A nanobody against a Sphingomonas surface-adhesin protein E-like domain

Target, a surface-adhesin protein E-like domain-containing protein from an unclassified Sphingomonas (possibly one domain of it): MLMVAQDDNPWRKVATADTGAIWSVRANDLANEGEMNPVFWATADYSADRTVRVRSSKRRFAIDCAAATYQVLANIDYDPQGNVVDSTNEAANRYRHRPIAPETIGEELAKAACPTGKYGG

Starting nanobody: QVQLVESGGGLVQPGGSLRLSCAASGFTFISRIMGWFRQDPGKEREFVAALTKSGGNTAYADSVKGRFTISRDNAKNTLYLQMNNPKPEDTAVYYCARFQEGFDYEGLEDYGYWGQGTQVTVSS

Computed backbone of the complex, before any changes:
């Protein structure tokens, strides 16, 4: 039984936003610790943030660690019942990288995904 | 419920000054990144300025750097945009916005709540 029949790639909590949203990354997407251009799935659990309209999201990001830029490759939003309420695959549209702003949850995700000490340069 | 209410718009002469205010309610203001955007009729909203939670980091569109200053008064739950030396191309409806969560102060997609807007007209 060589192929994964069960997901051994757990979600690893990375940050709790000031709003209470819990952000996690898919652990095995980041197994190459020297990767300067990681691509990974992240989830957000918004259940503690009463100002957010959706309950959870899964998003796929590409990070350029040296440039401190990101690209959203996919986004899936879920309602409180677990139904998909929005879904985008950004393969055609998200060609340009956008800067990662300081003090955002995105900065925390990028620092977790990039090699130690290599984010922003 | 989250509310953002802009005020202070109006007619201003080139080279003068105007200060916009955004009164915020329904959330913990000090813990949120806030921004200003503007929109000409028939065009997309464009980024003007953003201010981080700490107040130590700001971002400005290139077209307004050195002329506009974003600030906040956390005791009054109010965001400000000081518009010095406005130009006719600064004529627009100005919107206060609250950053949701994400990566990019300049991206419309990362802002989850918007005010109704206030008109600024810079006479030529």
């Amino acid at each position: 039984m060589l192929m994964v029949a069960q997901d051994d790639n757990p979600w690893r909590k990375v940050a709790t936003a000031d709003t209470g949203a819990i952000w996690s990354v898919r652990a095995n997407d980041l197994a190459n610790e020297g990767e300067m251009n990681p691509v990974f799935w992240a989830t957000a659990d918004y259940s503690a943030d009463r100002t957010v309209r959706v309950r959870s999201s899964k998003r796929r990001f590409a990070i350029d660690c040296a440039a401190a830029t990101y690209q959203v490759l996919a986004n899936i939003d879920y309602d409180p019942q677990g139904n998909v309420v929005d879904s985008t695959n950004e393969a055609a549209n998200r060609y340009r990288h956008r800067p990662i702003a300081p003090e955002t949850i995105g900065e925390e995700l990028a620092k977790a995904a990039c090699p130690t000490g290599k984010y922003g340069g | 419920q989250v509310q953002l209410v802009e005020s202070g718009g109006g007619l201003v002469q080139p080279g003068g000054s105007l200060r916009l205010s955004c009164a915020a309610s329904g959330f913990t203001f000090i813990s949120r990144i806030m921004g200003w955007f503007r929109q000409d009729p028939g065009k997309e909203r464009e980024f003007v300025a953003a201010l981080t939670k700490s107040g130590g980091n700001t971002a400005y569109a290139d077209s307004v750097k050195g002329r506009f200053t974003i600030s906040r008064d956390n005791a009054k739950n109010t965001l400000y945009l000081q518009m010095n030396n406005p130009k006719p191309e600064d004529t627009a409806v100005y919107y206060c916005a609250r950053f949701q969560e994400g990566f990019d102060y300049e991206g419309l997609e990362d802002y989850g709540y918007w005010g109704q807007g206030t008109q600024v007209t810079v006479s030529s």

The target site centred on a loop, Arg98 to Thr104, and the following helix, beside a hydrophobic patch including Phe61, Tyr70 and Leu109. Asp18, Thr19, Asp49 and Thr51 formed a polar flank. The binder's CDR3 covered the loop and patch, CDR2 met target Glu103, and CDR1 reached the flank. Numbering is sequential along each chain rather than by an antibody scheme, and all substitutions are in the binder. Every structure and change in binding described here was predicted, not measured.

1. Following p.Ser31Thr + p.Glu101Asp + p.Phe103Tyr + p.Asp110Glu, binding was predicted to be worse than for the starting design. No reliable pose emerged. In CDR3, Glu101 had hydrogen-bonded to target Thr19 and Trp23, and Phe103 had filled the hydrophobic patch. Aspartate may have fallen short, or tyrosine may have buried an unpaired hydroxyl. The other two positions had only grazed the target.

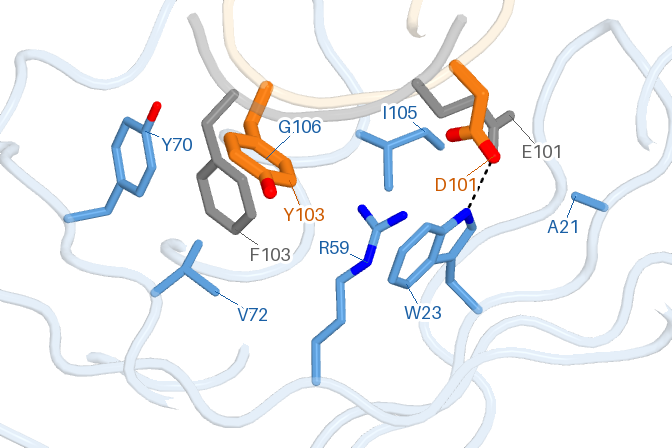
Binder p.Phe103Tyr + p.Glu101Asp near target Trp23, Arg59 and Tyr70, with old side chains gray, new ones orange and target residues blue. In every panel, a dashed line is a polar contact in that particular model; the description keeps to bonds found in a majority of the models.

2. The p.Ser31Arg + p.Glu101Pro + p.Gly102Leu + p.Gly107Thr variant's predicted affinity sank far below the starting design's, with no dependable pose. Binder Gly102 had made backbone hydrogen bonds to target Thr104 and Gly106, an approach that leucine could obstruct. Proline also lacked Glu101's hydrogen-bonding side chain.

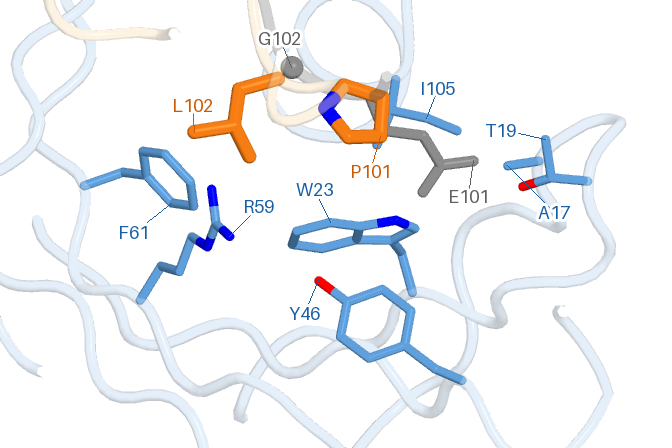
Binder p.Glu101Pro + p.Gly102Leu near target Thr19, Trp23 and Ile105.

3. The combination p.Arg32Tyr + p.Thr52Ser + p.Gly107Pro was expected to strengthen the complex, and became the working design. In CDR1, Tyr32 still lay against target Thr19 but gave up arginine's salt bridge to Asp49 and hydrogen bond to Thr51. In CDR2, Ser52 kept the hydrogen bond to target Glu103. Binder Glu101 exchanged target Trp23 for Tyr46 as a partner. Pro107 hardly met the target but may have stiffened CDR3; the contacts alone did not explain the gain.

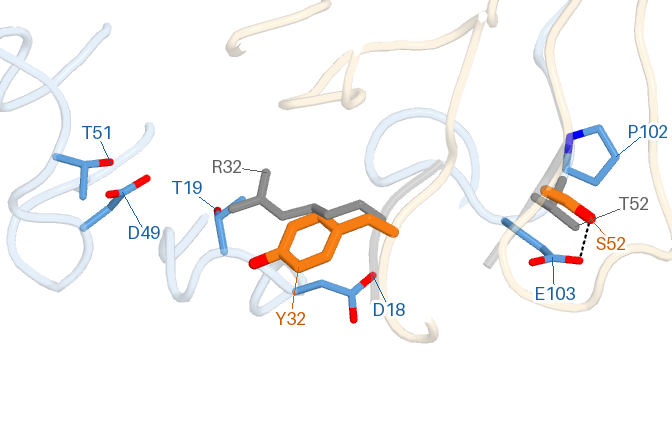
Binder p.Arg32Tyr + p.Thr52Ser near target Thr19, Asp49, Thr51 and Glu103.

4. The p.Ser31Pro + p.Gly102Asn + p.Asp104Tyr + p.Tyr105Ser variant was modelled as binding far less tightly than the working design, and its placement was uncertain. Binder Gly102 again acquired a side chain, and Asp104 lost the charge that had paired with target Arg98. Serine was probably too small to replace Tyr105, which had rested on target Ala101 and Thr104 and hydrogen-bonded to the Pro102 backbone.

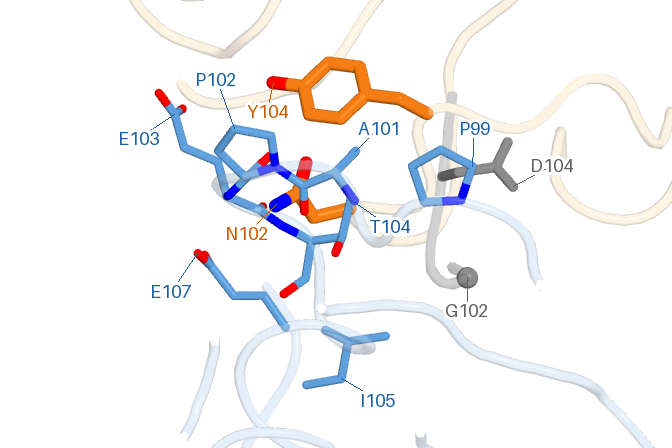
Binder p.Asp104Tyr + p.Gly102Asn, overlaid on the earlier pose, near target Pro99, Ala101 and Thr104.

5. With p.Gln100Asn + p.Asp104Gly + p.Leu108Glu + p.Asp110Tyr, the binder appeared in the model to bind more tightly, and all four CDR3 substitutions were kept. Asn100 hydrogen-bonded to target Thr51, whereas glutamine had reached Asp49. Gly104 surrendered the salt bridge to target Arg98 and the hydrogen bond to Tyr70. Tyr110 brushed target Tyr70, and Glu108 made no lasting contact. Binder Glu101 regained target Trp23, though it now lay near the like-charged Asp49. Removing the side chain at 104 may have let CDR3 settle differently.

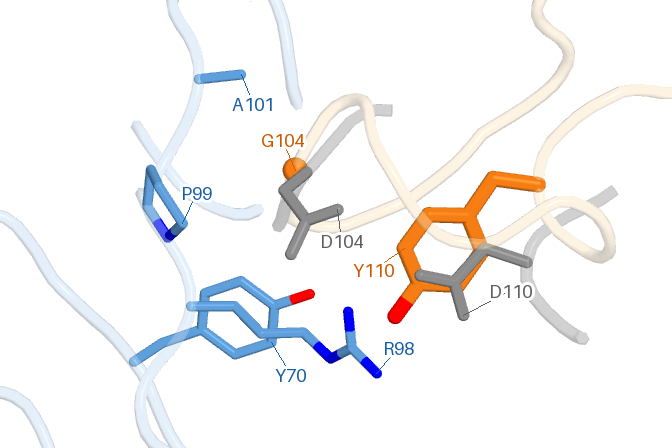
Binder p.Asp104Gly + p.Asp110Tyr near target Tyr70, Arg98 and Pro99.

6. Following p.Ile33Val + p.Ser52Ile + p.Ser54Lys + p.Phe103His, predicted binding was far worse than the working design's, and no pose was trustworthy. Binder Phe103 had by now been enclosed by target Trp23, Arg59, Phe61, Tyr70, Val72, Ile105, Gly106 and Leu109, a largely nonpolar pocket that probably suited histidine poorly. The other three substitutions all altered the surroundings of target Glu103.

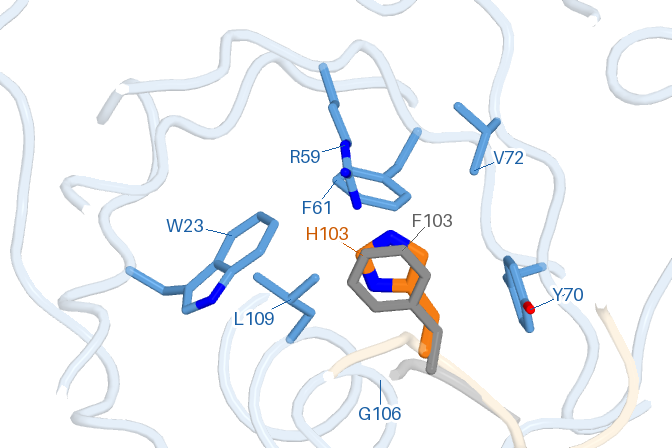
Binder p.Phe103His among target Trp23, Phe61, Tyr70 and Leu109.

7. The p.Lys53Ala + p.Ser54Asn + p.Glu101Tyr + p.Gly102Thr variant's computed affinity fell far below the working design's, without a settled pose. Alanine could not keep the salt bridge from CDR2 Lys53 to target Asp18. Tyrosine and threonine may have crowded the place where binder Glu101 bonded to target Thr19 and Trp23, and Gly102 to the target Ile105 backbone.

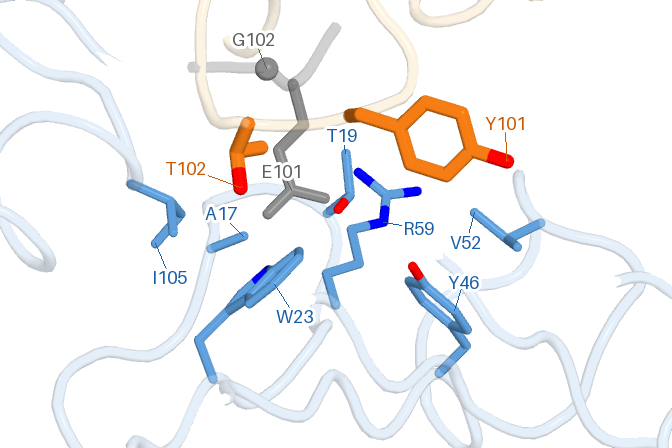
Binder p.Glu101Tyr + p.Gly102Thr near target Thr19, Trp23 and Ile105.

8. The set p.Phe29Leu + p.Ile30Ser + p.Asn57Ser + p.Phe99Tyr was expected to strengthen the complex, and was carried forward. CDR1 positions 29 and 30 made no lasting target contact before or after. Ser57 and Tyr99 lay against target Pro102 and Thr104 respectively, as their predecessors had. Binder Ser54 gained a hydrogen bond to target Glu103, while Phe103 lost a backbone bond to target Ala101. These small changes left the gain largely unexplained.

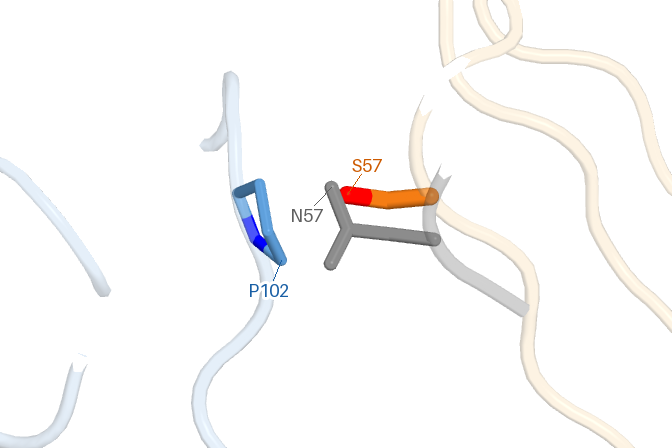
Binder p.Asn57Ser beside target Pro102.

9. The p.Ile33Ser + p.Ser52Gly + p.Phe103Val + p.Tyr105Met variant was predicted to bind far less tightly than the working design. The binder shifted: Val103 only skimmed target Trp23 and Arg59, and Met105 moved onto target Phe61 and Tyr70. Ser33 reached the target loop's backbone, but Glu101 lost its bonds to target Thr19 and Trp23. Methionine seemed an incomplete replacement for the ring in the pocket.

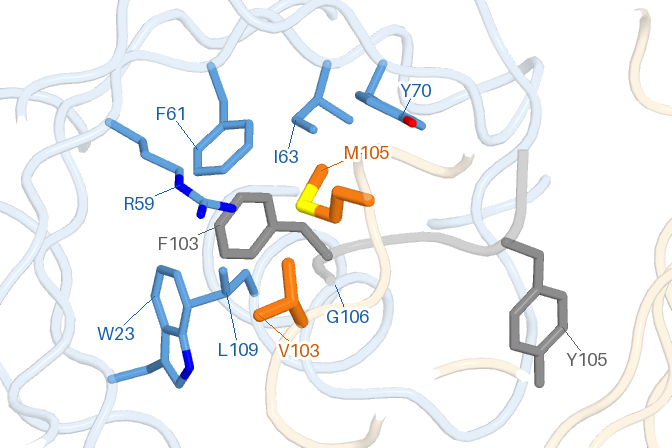
Binder p.Phe103Val + p.Tyr105Met near target Trp23, Phe61 and Tyr70, with the old binder overlaid on the new pose.

10. With p.Lys53Arg + p.Tyr99Leu + p.Tyr105Leu, the binder appeared in the prediction to bind far less tightly, and could not be placed reliably. Both tyrosines had lain against target Thr104, and Tyr105 had also bonded to the target Pro102 backbone. Leucine offered neither a flat ring nor a hydroxyl. Arginine preserved the charge facing target Asp18, though perhaps not the fit.

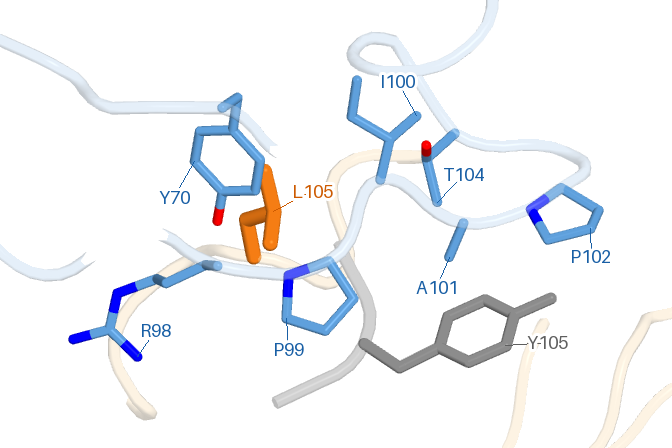
Binder p.Tyr105Leu, overlaid on the earlier pose, near target Ala101, Pro102 and Thr104.

11. Following p.Lys53His + p.Gly102Arg + p.Phe103Glu + p.Glu106Leu, binding was computed to be far worse than the working design's, with no credible pose. Burying glutamate in the nonpolar pocket was probably costly, as was fitting arginine where glycine had approached the target helix. Histidine was a doubtful partner for target Asp18, and binder Glu106 had rested on target Pro99.

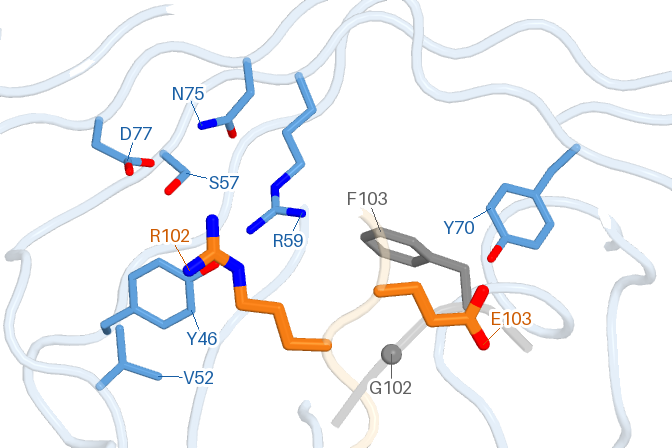
Binder p.Phe103Glu + p.Gly102Arg, overlaid on the earlier pose, near target Tyr46, Arg59 and Tyr70.

12. The p.Ser52Gly + p.Lys53Glu + p.Ser54Leu + p.Tyr105Ile variant's predicted affinity dropped far below the working design's, and its pose was unresolved. Glu53 would have faced acidic target Asp18 and Glu103, probably turning attraction into repulsion. Leu54 lacked serine's hydroxyl for target Glu103, and Ile105 lacked the ring that had covered the target loop.

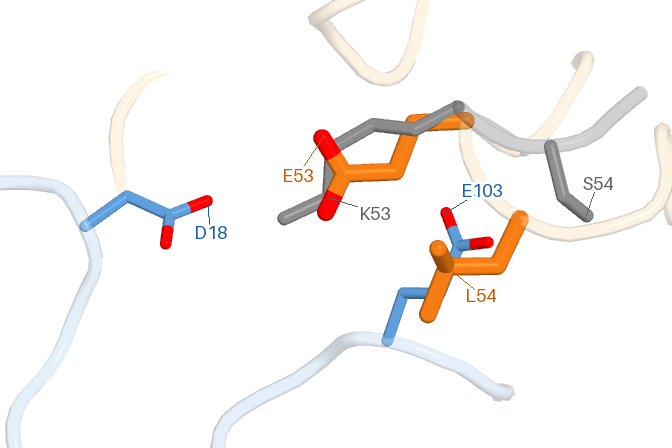
Binder p.Lys53Glu + p.Ser54Leu, overlaid on the earlier pose, near target Asp18 and Glu103.

13. The combination p.Asn100Thr + p.Gly104Asp + p.Glu109Ser + p.Tyr110His was expected to weaken the complex relative to the working design. Asp104 restored its bonds to target Arg98 and Tyr70. However, Thr100 left target Thr51 for Thr19, His110 lost the hydrogen bond that tyrosine had by then formed with target Tyr70, and Glu101 lost its bond to target Thr19. Position 109 stayed out of steady contact. The recovered salt bridge apparently did not offset these losses.

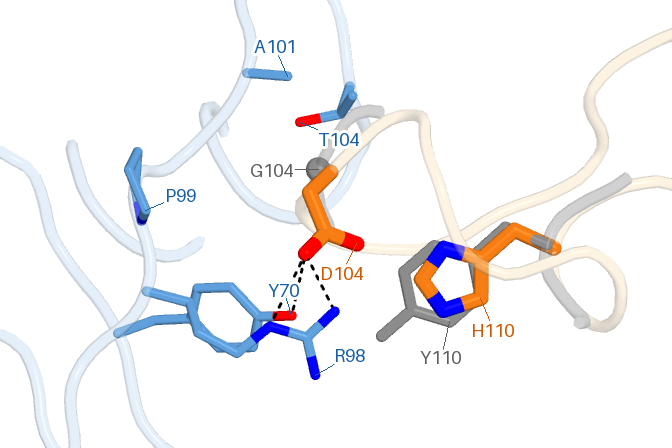
Binder p.Gly104Asp + p.Tyr110His near target Tyr70 and Arg98.

14. The p.Ile33Tyr + p.Glu101Phe + p.Pro107Asp variant was modelled as binding far less tightly than the working design. Tyr33 bonded to the target Pro102 backbone, and Asp107 paired with target Arg98. Phe101 lay against target Trp23, Tyr46, Val52 and Arg59 but could not make glutamate's hydrogen bonds. Binder Gly102 lost its backbone bond to target Ile105, and Phe103 left target Trp23, suggesting that the new contacts came at the expense of CDR3's seating.

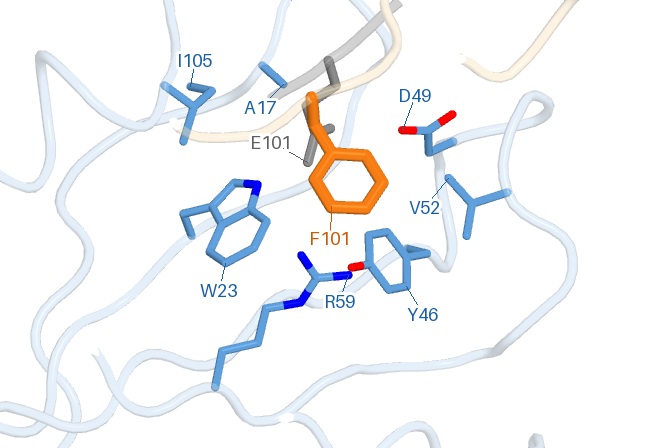
Binder p.Glu101Phe near target Trp23, Tyr46, Val52 and Arg59.

15. With p.Ser54Leu + p.Gly102Ile + p.Phe103His + p.Tyr110Thr, the modelled binder appeared to bind far less tightly and found no convincing pose. Branched isoleucine probably hindered the backbone approach to target Ile105, while histidine again brought polarity to the pocket. The hydrogen bonds from Ser54 to target Glu103 and Tyr110 to target Tyr70 were also at risk.

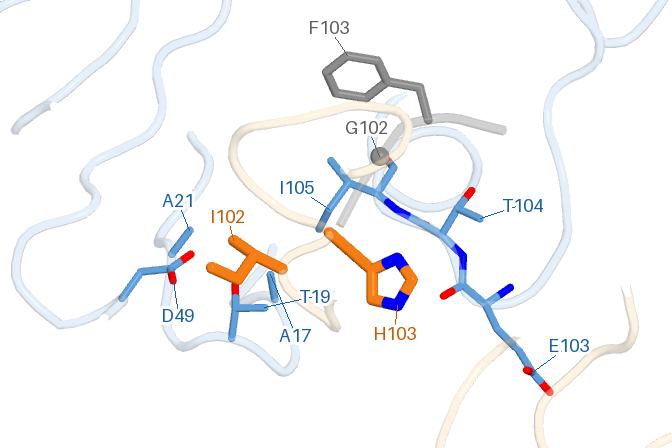
Binder p.Phe103His + p.Gly102Ile, overlaid on the earlier pose, near target Thr19, Thr104 and Ile105.

16. Following p.Lys53Thr + p.Phe103Val + p.Gly104Ser + p.Pro107Thr, predicted binding was far worse than the working design's, with no secure pose. Valine probably underfilled the pocket, and Thr53 had no charge for target Asp18. Replacing Gly104 and Pro107, the latter in contact with target Arg98, may also have reshaped CDR3.

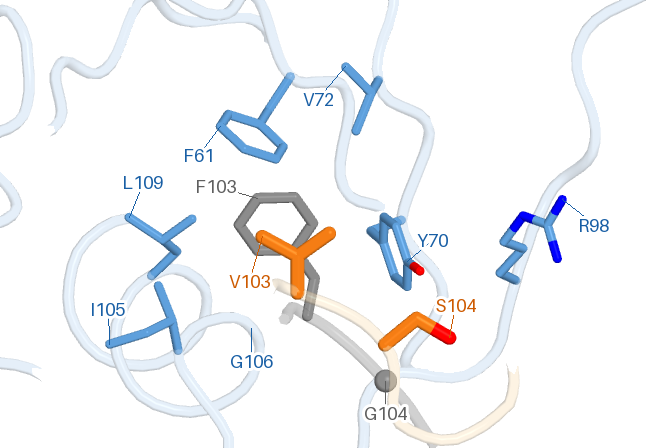
Binder p.Phe103Val + p.Gly104Ser, overlaid on the earlier pose, near target Phe61, Tyr70 and Leu109.

The best design was variant 8, which combined the substitutions of variants 3, 5 and 8. It was predicted to bind far better than the start, with a confidently modelled interface.

Final nanobody: QVQLVESGGGLVQPGGSLRLSCAASGFTLSSYIMGWFRQDPGKEREFVAALSKSGGSTAYADSVKGRFTISRDNAKNTLYLQMNNPKPEDTAVYYCARYNEGFGYEPEEYYGYWGQGTQVTVSS

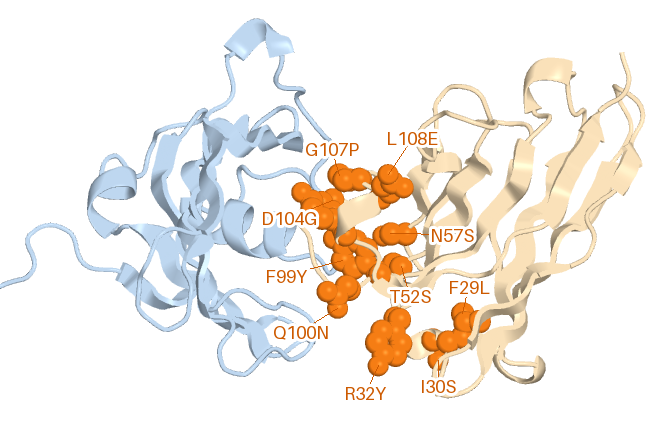
The final complex, with the target pale blue, the binder pale orange and side chains differing from the start as orange spheres.

Because substitutions always came in groups, each positional preference is an inference. The predictions favored a CDR3 core of Glu101 bonding to target Thr19 and Trp23, Gly102 letting the backbone meet the target helix, Phe103 filling the nonpolar pocket, and Tyr105 covering the target loop. In CDR2 they favored positively charged Lys53 against target Asp18 and small, polar Ser54 against target Glu103. Every variant that altered one of these six fared worse.

Around that core, the favored design had an aromatic at 99, Asn100 for target Thr51, Gly104, Pro107, and Tyr110 for target Tyr70. The predictions argued against any side chain at binder position 102, smaller or more polar residues at 103, loss of the ring at 105, and trading core hydrogen bonds for salt bridges to target Arg98.